The target is a transporter from Legionella.

Target sequence: MAIRYLSFNLRINKLLSKVLLLFLISISHTMASEQPVSKVTIPGTVPELLQEMDEYGLAIYKDLEMNRLSEVRQHAFVILDLINALPELSQDLSPKQLKNVQSHIDAISHLIPDLIKSSDANDKKTTQRHLDKMQKLLNQLHTYYLKQKTGHFN

Starting minibinder sequence: NFFLRIIEFIRRLYERLIRRLRRKLRRLQRQLREYGRVDRELAERLRDSIRRTKRQLRIAERQFRALLALKKIVKFIQSQ

In silico complex, binder last:
Amino acid sequence: MAIRYLSFNLRINKLLSKVLLLFLISISHTMASEQPVSKVTIPGTVPELLQEMDEYGLAIYKDLEMNRLSEVRQHAFVILDLINALPELSQDLSPKQLKNVQSHIDAISHLIPDLIKSSDANDKKTTQRHLDKMQKLLNQLHTYYLKQKTGHFN
Amino acid sequence: NFFLRIIEFIRRLYERLIRRLRRKLRRLQRQLREYGRVDRELAERLRDSIRRTKRQLRIAERQFRALLALKKIVKFIQSQ
Repeated sequence: MAIRYLSFNLRINKLLSKVLLLFLISISHTMASEQPVSKVTIPGTVPELLQEMDEYGLAIYKDLEMNRLSEVRQHAFVILDLINALPELSQDLSPKQLKNVQSHIDAISHLIPDLIKSSDANDKKTTQRHLDKMQKLLNQLHTYYLKQKTGHFN
Repeated sequence: NFFLRIIEFIRRLYERLIRRLRRKLRRLQRQLREYGRVDRELAERLRDSIRRTKRQLRIAERQFRALLALKKIVKFIQSQ
């Protein structure tokens, strides 16, 4: 009688532990499962996301250098997807730092349609000016995540 | 109780996730209102992002309710 009840309780506790673990796994999956319409996979970590934003910023500079303004819009769309994923990955920031991050995201977001309009109009100088403003904001955005040990380059 | 402490920890994680998804949804909806007339492809990408965020929010809210039901079950079992 008592051994049977002890075995039942141990099995219930084991089941509850497994169920609670599944909830934790489900949270992590939901937080990581952001899938944009762009064909670019959104990184699951802040350092990788920031690096990918830098790479796409450089890609727009290359578009301008090669006079391929029709390519700018697709790279700008990826940057928008990346910056929209950033606040939800930024769990370790203070409320003040997160406010600053969201302010920079808003400013970069406003530049996206400006880049599209100027590049569609084949206006290289205006597109360069918008890109330079965006790059300055991206560099400032990096400073809110600065941990010198965790991926600071070279 | 150990399991009820774990459930409360997970509940707080779900509340954070739901708040984050609601903030993201508001941001995307604002972007669609402001930028959707500028470019058709941009508007379509924003609508798709909104649909995905709404789906994620529904899933998170459903899982949160399931966790609250589990909490009731755990309390019932432990009262036996």

Every structure and binding outcome described here was computed, and none was measured.

The Q31T+E41R mutant was a poorer predicted binder than the starting design, which served as the reference. Binder Q31 had hydrogen-bonded to target N84 and S109, while binder E41 had made a salt bridge to target R73 and contacted Q74 and F77. An arginine beside target R73 might be repelled, but the mutant could not be placed reliably, and neither mutation could be singled out.

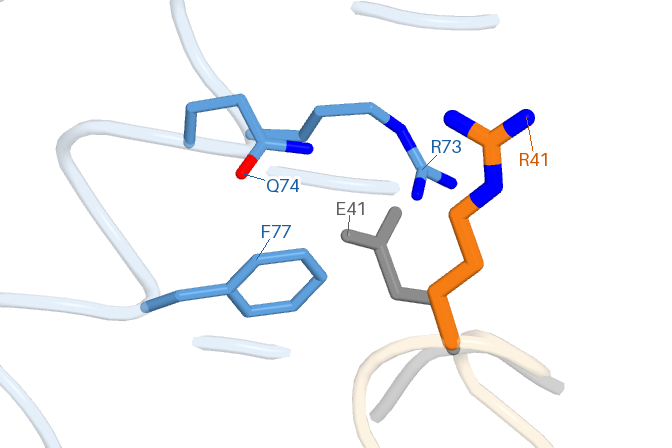
E41R, overlaid on the reference pose near target R73, Q74 and F77, with the old side chain gray, the new one orange and target residues blue. Only one of the repeated predictions is pictured each time, with dashes for its possible hydrogen bonds; the text counts only contacts that most of the models share.

L17I+R45V was predicted to be deleterious. In the reference, binder L17 lay against target T30 and M31, and binder R45 reached across target V37 and F77 while pairing with D81. Valine lacks that reach and charge, and both new residues are β-branched, which suits helices less well. These explanations remained tentative, since the mutant's binding mode was uncertain.

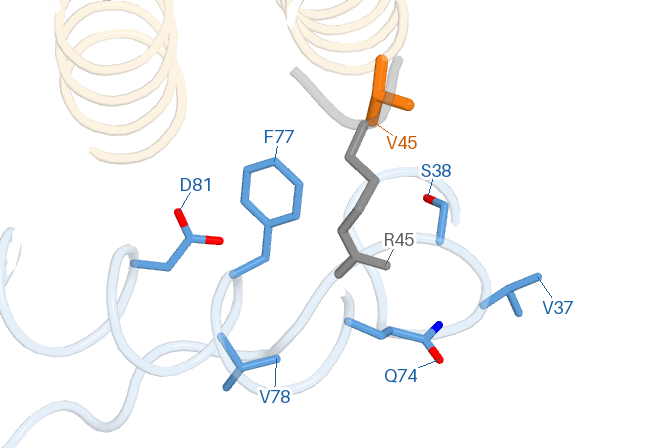
R45V near target V37, F77 and D81.

V38S+E41K scored about level with the reference. Serine gave up the valine's contacts with target P113 and K117, and lysine only grazed target R73 and F77. The glutamate's salt bridge therefore appeared dispensable, at least in this combination.

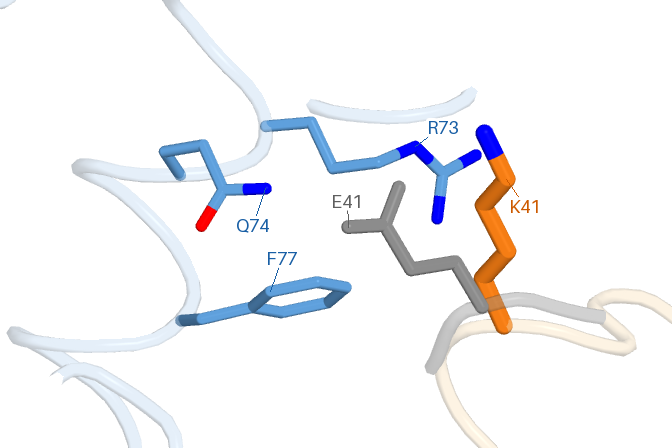
E41K beside target R73, Q74 and F77.

R16H+Y35H was predicted to be neutral. Binder position 16 only brushed target Q91 with either residue. At position 35, histidine kept the tyrosine's contact with target P113 but lost those with S109 and H110, including the hydrogen bonds. A ring against the proline may have been enough to maintain this patch.

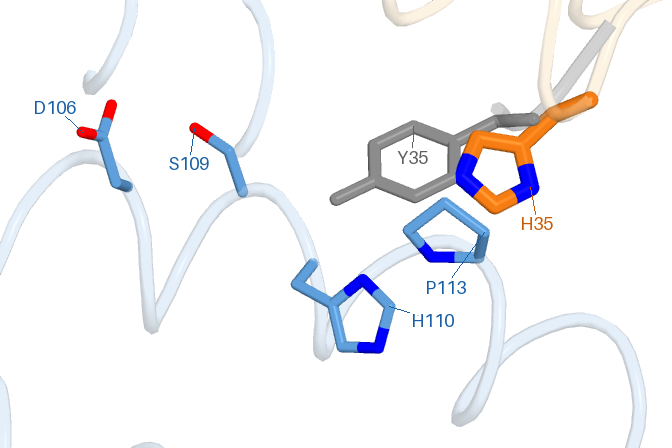
Y35H near target S109, H110 and P113.

The calculation disfavored L17I+E41N and gave it no dependable binding geometry. Asparagine could not retain the salt bridge to target R73, but that loss had been tolerated in V38S+E41K. Suspicion thus fell on L17I, now present in two poorer mutants, although it was never tested alone. Leucine's shape may fit target T30 and M31 better.

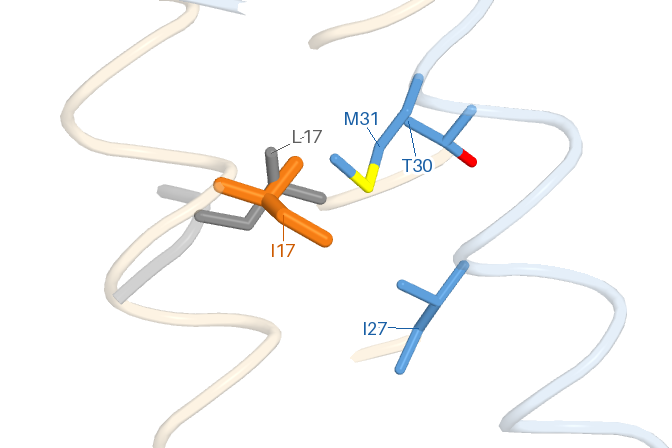
L17I beside target I27, T30 and M31.

L13F left predicted binding essentially unchanged. Phenylalanine kept the leucine's contact with target I27 and extended to M31. However, binder Y14 lost its hydrogen bond to the backbone of target F23, and binder L17 lost contact with target T30, possibly offsetting the gain.

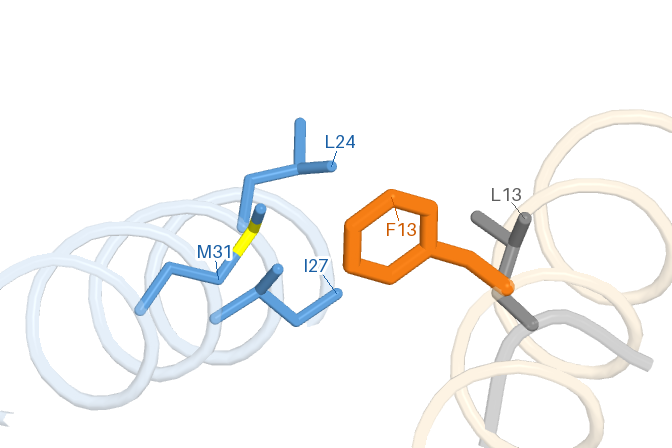
L13F with target L24, I27 and M31.

R20S+Q56R was neither favored nor disfavored by the calculation. Binder R20 had rested against target E88, which serine hardly reached. At position 56, arginine kept a hydrogen bond to the target T30 backbone and traded those to S33 for a salt bridge with E88. That target glutamate also exchanged binder R27 for K24 as a partner, suggesting a polar network that rearranged with little net effect.

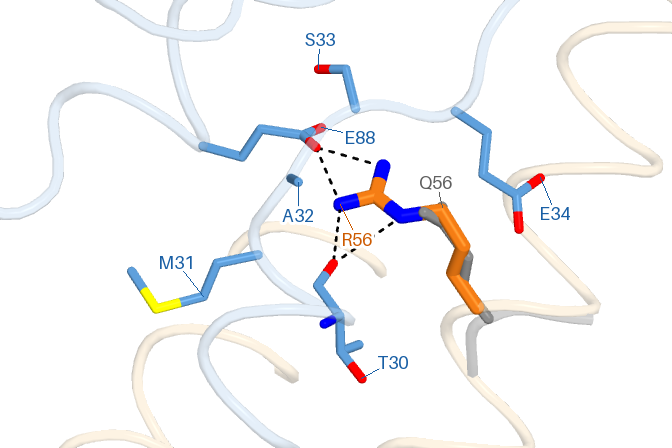
Q56R near target T30, S33, E34 and E88.

L70F was predicted to stabilize the complex and became the reference. Leucine, in the binder's second helix, had touched target V19 and F23; phenylalanine retained both and also reached L16 and L20. Elsewhere, binder I77 met target I12, while binder Q63 lost its hydrogen bond to target S26. The gain belonged to this single mutation, probably because the larger ring covered more of the target helix's hydrophobic face.

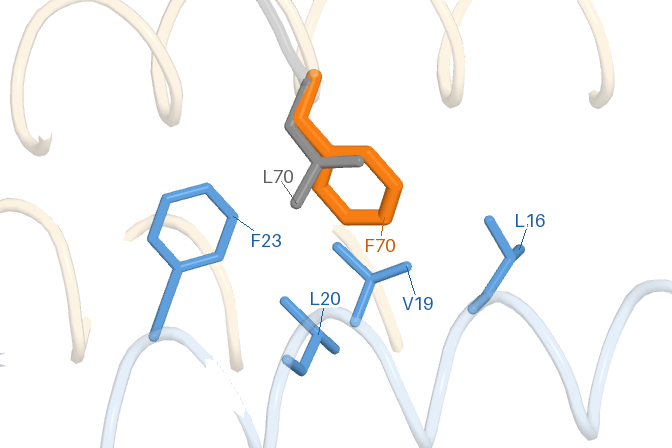
L70F with target L16, V19, L20 and F23.

F3W+Y35F scored above the L70F reference, and both mutations were carried forward. Tryptophan preserved the contacts of binder F3 with target N13, L16 and L20, added S17, and hydrogen-bonded to N13, which a phenylalanine side chain cannot do. Binder F35 still lay along target S109, H110 and P113, without the tyrosine's hydrogen bonds. Salt bridges from binder R30 to target D106 and binder R45 to target D81 disappeared. The indole offered a plausible source of the gain, but the two mutations were not separated.

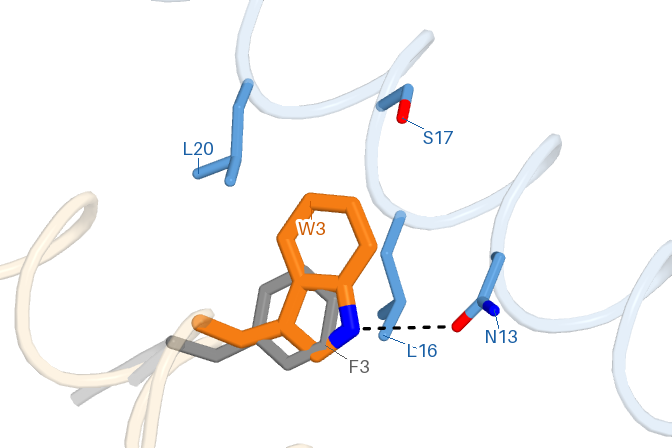
F3W with target N13, L16, S17 and L20.

Adding R45H+D48E gave a better predicted binder, which replaced the reference. Histidine lost the arginine's hydrogen bond to the target V37 backbone, but stayed against V37 and F77, reached S38 and hydrogen-bonded to D81. Binder D48 had made no consistent contact, whereas the longer glutamate touched target V37. Either mutation, or both, may have improved the fit around this target loop.

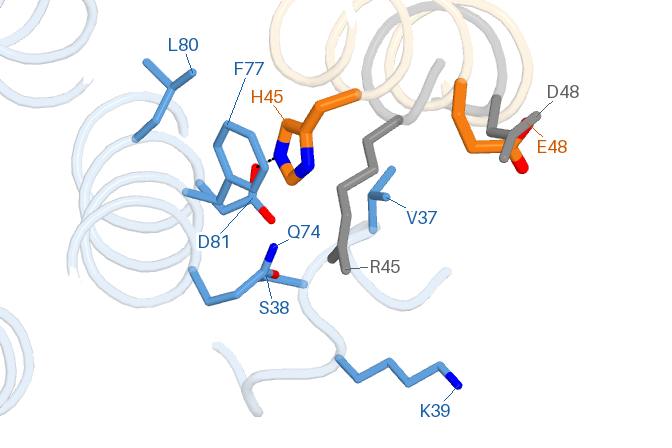
R45H+D48E near target V37, S38, F77 and D81.

S49K+I59A was predicted to destabilize the complex relative to this new reference. Binder S49 had only skimmed target V37 and D81, and lysine pressed against both; alanine removed the slight contact of binder I59 with target T30. Binder I10, L17 and R27 also lost interactions with target F23, M31 and N84, respectively. The longer side chain at position 49 may have gained local contact at the expense of the first helix's fit.

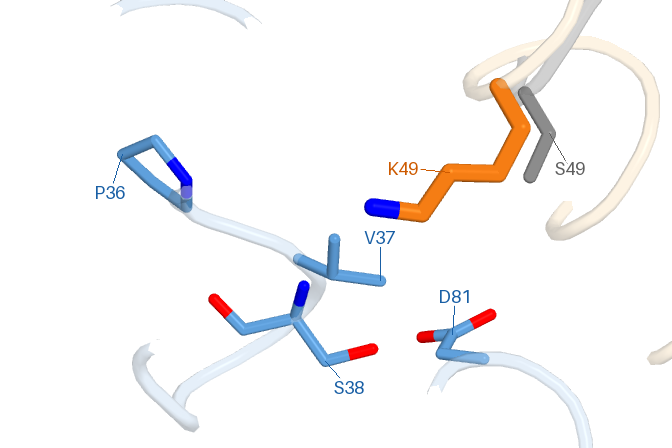
S49K beside target P36, V37, S38 and D81.

F35R scored below the reference. Arginine hydrogen-bonded to target H110 and still touched P113, but no longer lay against S109. Binder E34 lost its own bond to target H110, and binder D39 lost contact with target I116, although binder R30 regained its salt bridge. Since tyrosine, histidine and phenylalanine had all been accommodated, this site seemed to prefer a flat ring to a flexible, charged chain.

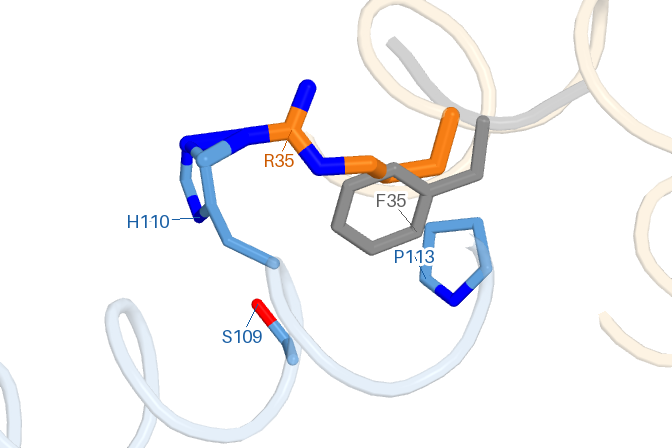
F35R with target S109, H110 and P113.

E61Q was predicted to be neutral. Neither residue made a lasting contact with the target, consistent with the charge at this second-helix position mattering little to the interface.

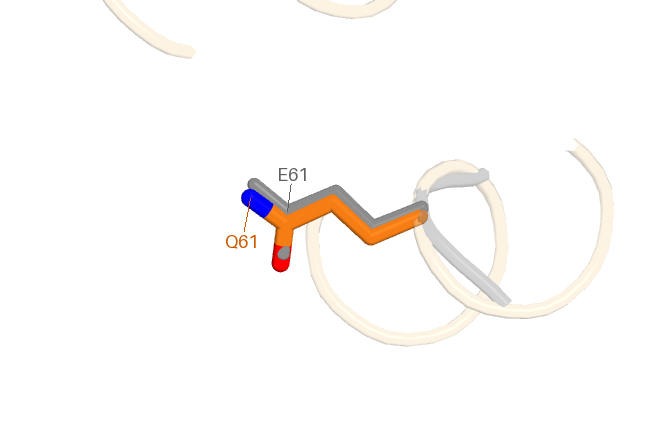
E61Q, with no target residue close enough to be drawn.

Q56R+Q78V scored much like the reference. Binder Q56 now made only marginal contact with target T30 and E34, whereas arginine hydrogen-bonded to the T30 backbone and formed salt bridges with target E34 and E88. Binder position 78 stayed off the interface. The added ion pairs brought no evident benefit, perhaps because of competition from water or the loss of binder L13 and R27 contacts with target I27 and P87.

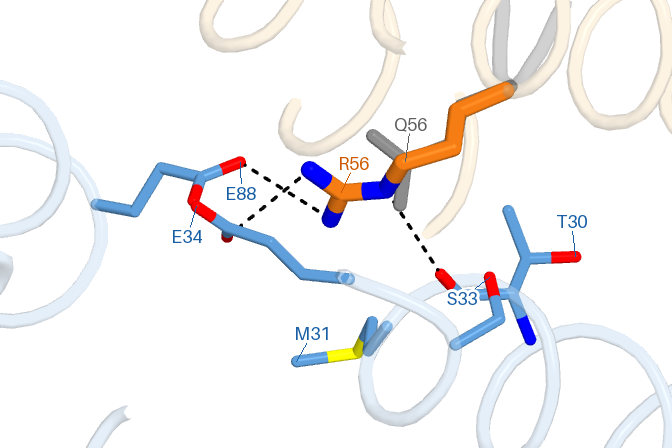
Q56R with target T30, E34 and E88.

S49K+Q56R was a poorer predicted binder. Both new side chains formed salt bridges with target E34, and lysine again lay against target V37 and D81, which serine had scarcely touched. Because Q56R had appeared in two neutral mutants and S49K in two deleterious ones, the lysine was the likelier cause, possibly through crowding beside the target loop.

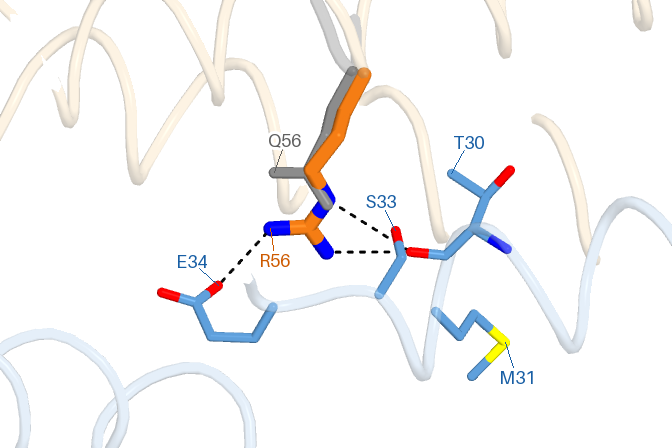
Q56R near target T30, M31, S33 and E34.

L28A+L67I made no clear difference to predicted binding. Alanine removed only a glancing contact with target N84, and isoleucine sat against target F23 as leucine had. Binder position 67 thus appeared to tolerate a change of hydrophobic shape.

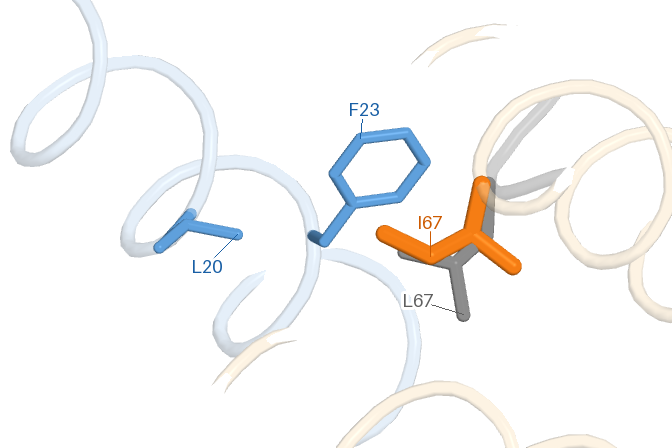
L67I beside target L20 and F23.

The calculation rated L28N+L46V about equal to the reference. Before and after mutation, binder positions 28 and 46 were only just within reach of target N84 and L80, respectively. Such peripheral contact probably explained their tolerance of a polar or smaller residue.

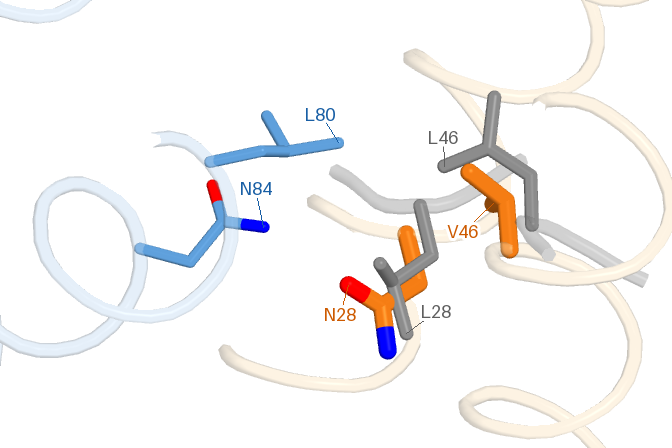
L28N+L46V near target L80 and N84.

Q63L was predicted to be neutral. The glutamine's hydrogen bond to target T30 gave way to leucine contact with target S26, while binder I10 lost contact with target F23. These changes apparently balanced out.

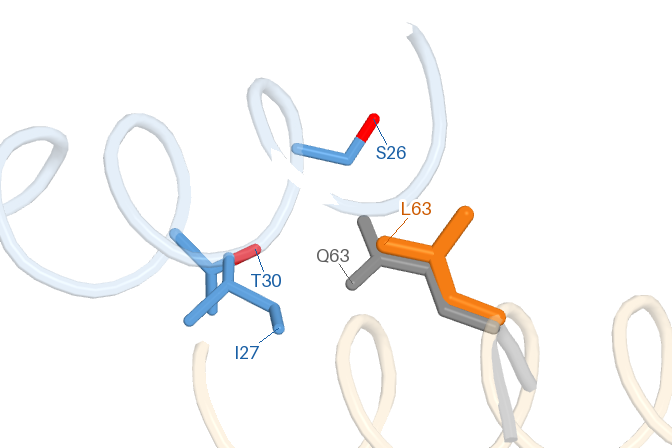
Q63L with target S26, I27 and T30.

The best design overall was F3W+Y35F+R45H+D48E+L70F. It was a far better predicted binder than the starting design, and its interface was modelled with confidence.

Final sequence: NFWLRIIEFIRRLYERLIRRLRRKLRRLQRQLREFGRVDRELAEHLRESIRRTKRQLRIAERQFRALLAFKKIVKFIQSQ

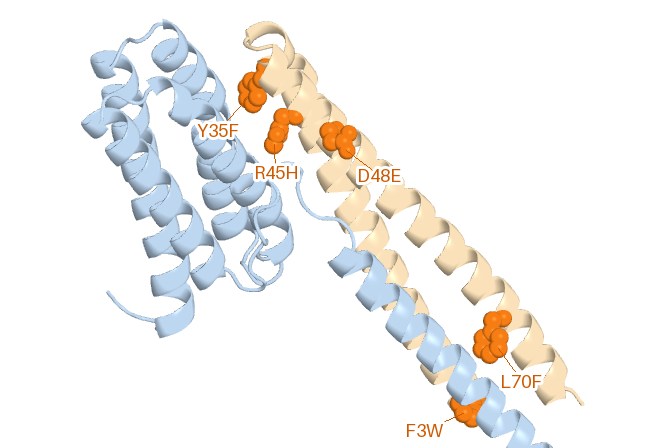
The final complex, with the target pale blue, the binder pale orange and side chains that differ from the start as orange spheres.

Overall, the predictions favored broad hydrophobic coverage of the target helix from N13 to M31. Binder W3 and F70 supplied large aromatic groups there, alongside I6, I7, I10, L13, Y14, L17, A66 and L67, although only the benefit of F70 was isolated. They also favored a ring at binder position 35 against target P113, and the binder H45 and E48 pair at the patch formed by target V37, F77 and D81. Polar binder residues completed the modelled interface, with R27 and Q31 at target N84, and D39 and E41 at target R73. The changes to avoid were arginine at binder position 35, probably lysine at 49 and isoleucine at 17, and the combination Q31T+E41R. Extra salt bridges to target E34 and E88 offered no predicted advantage.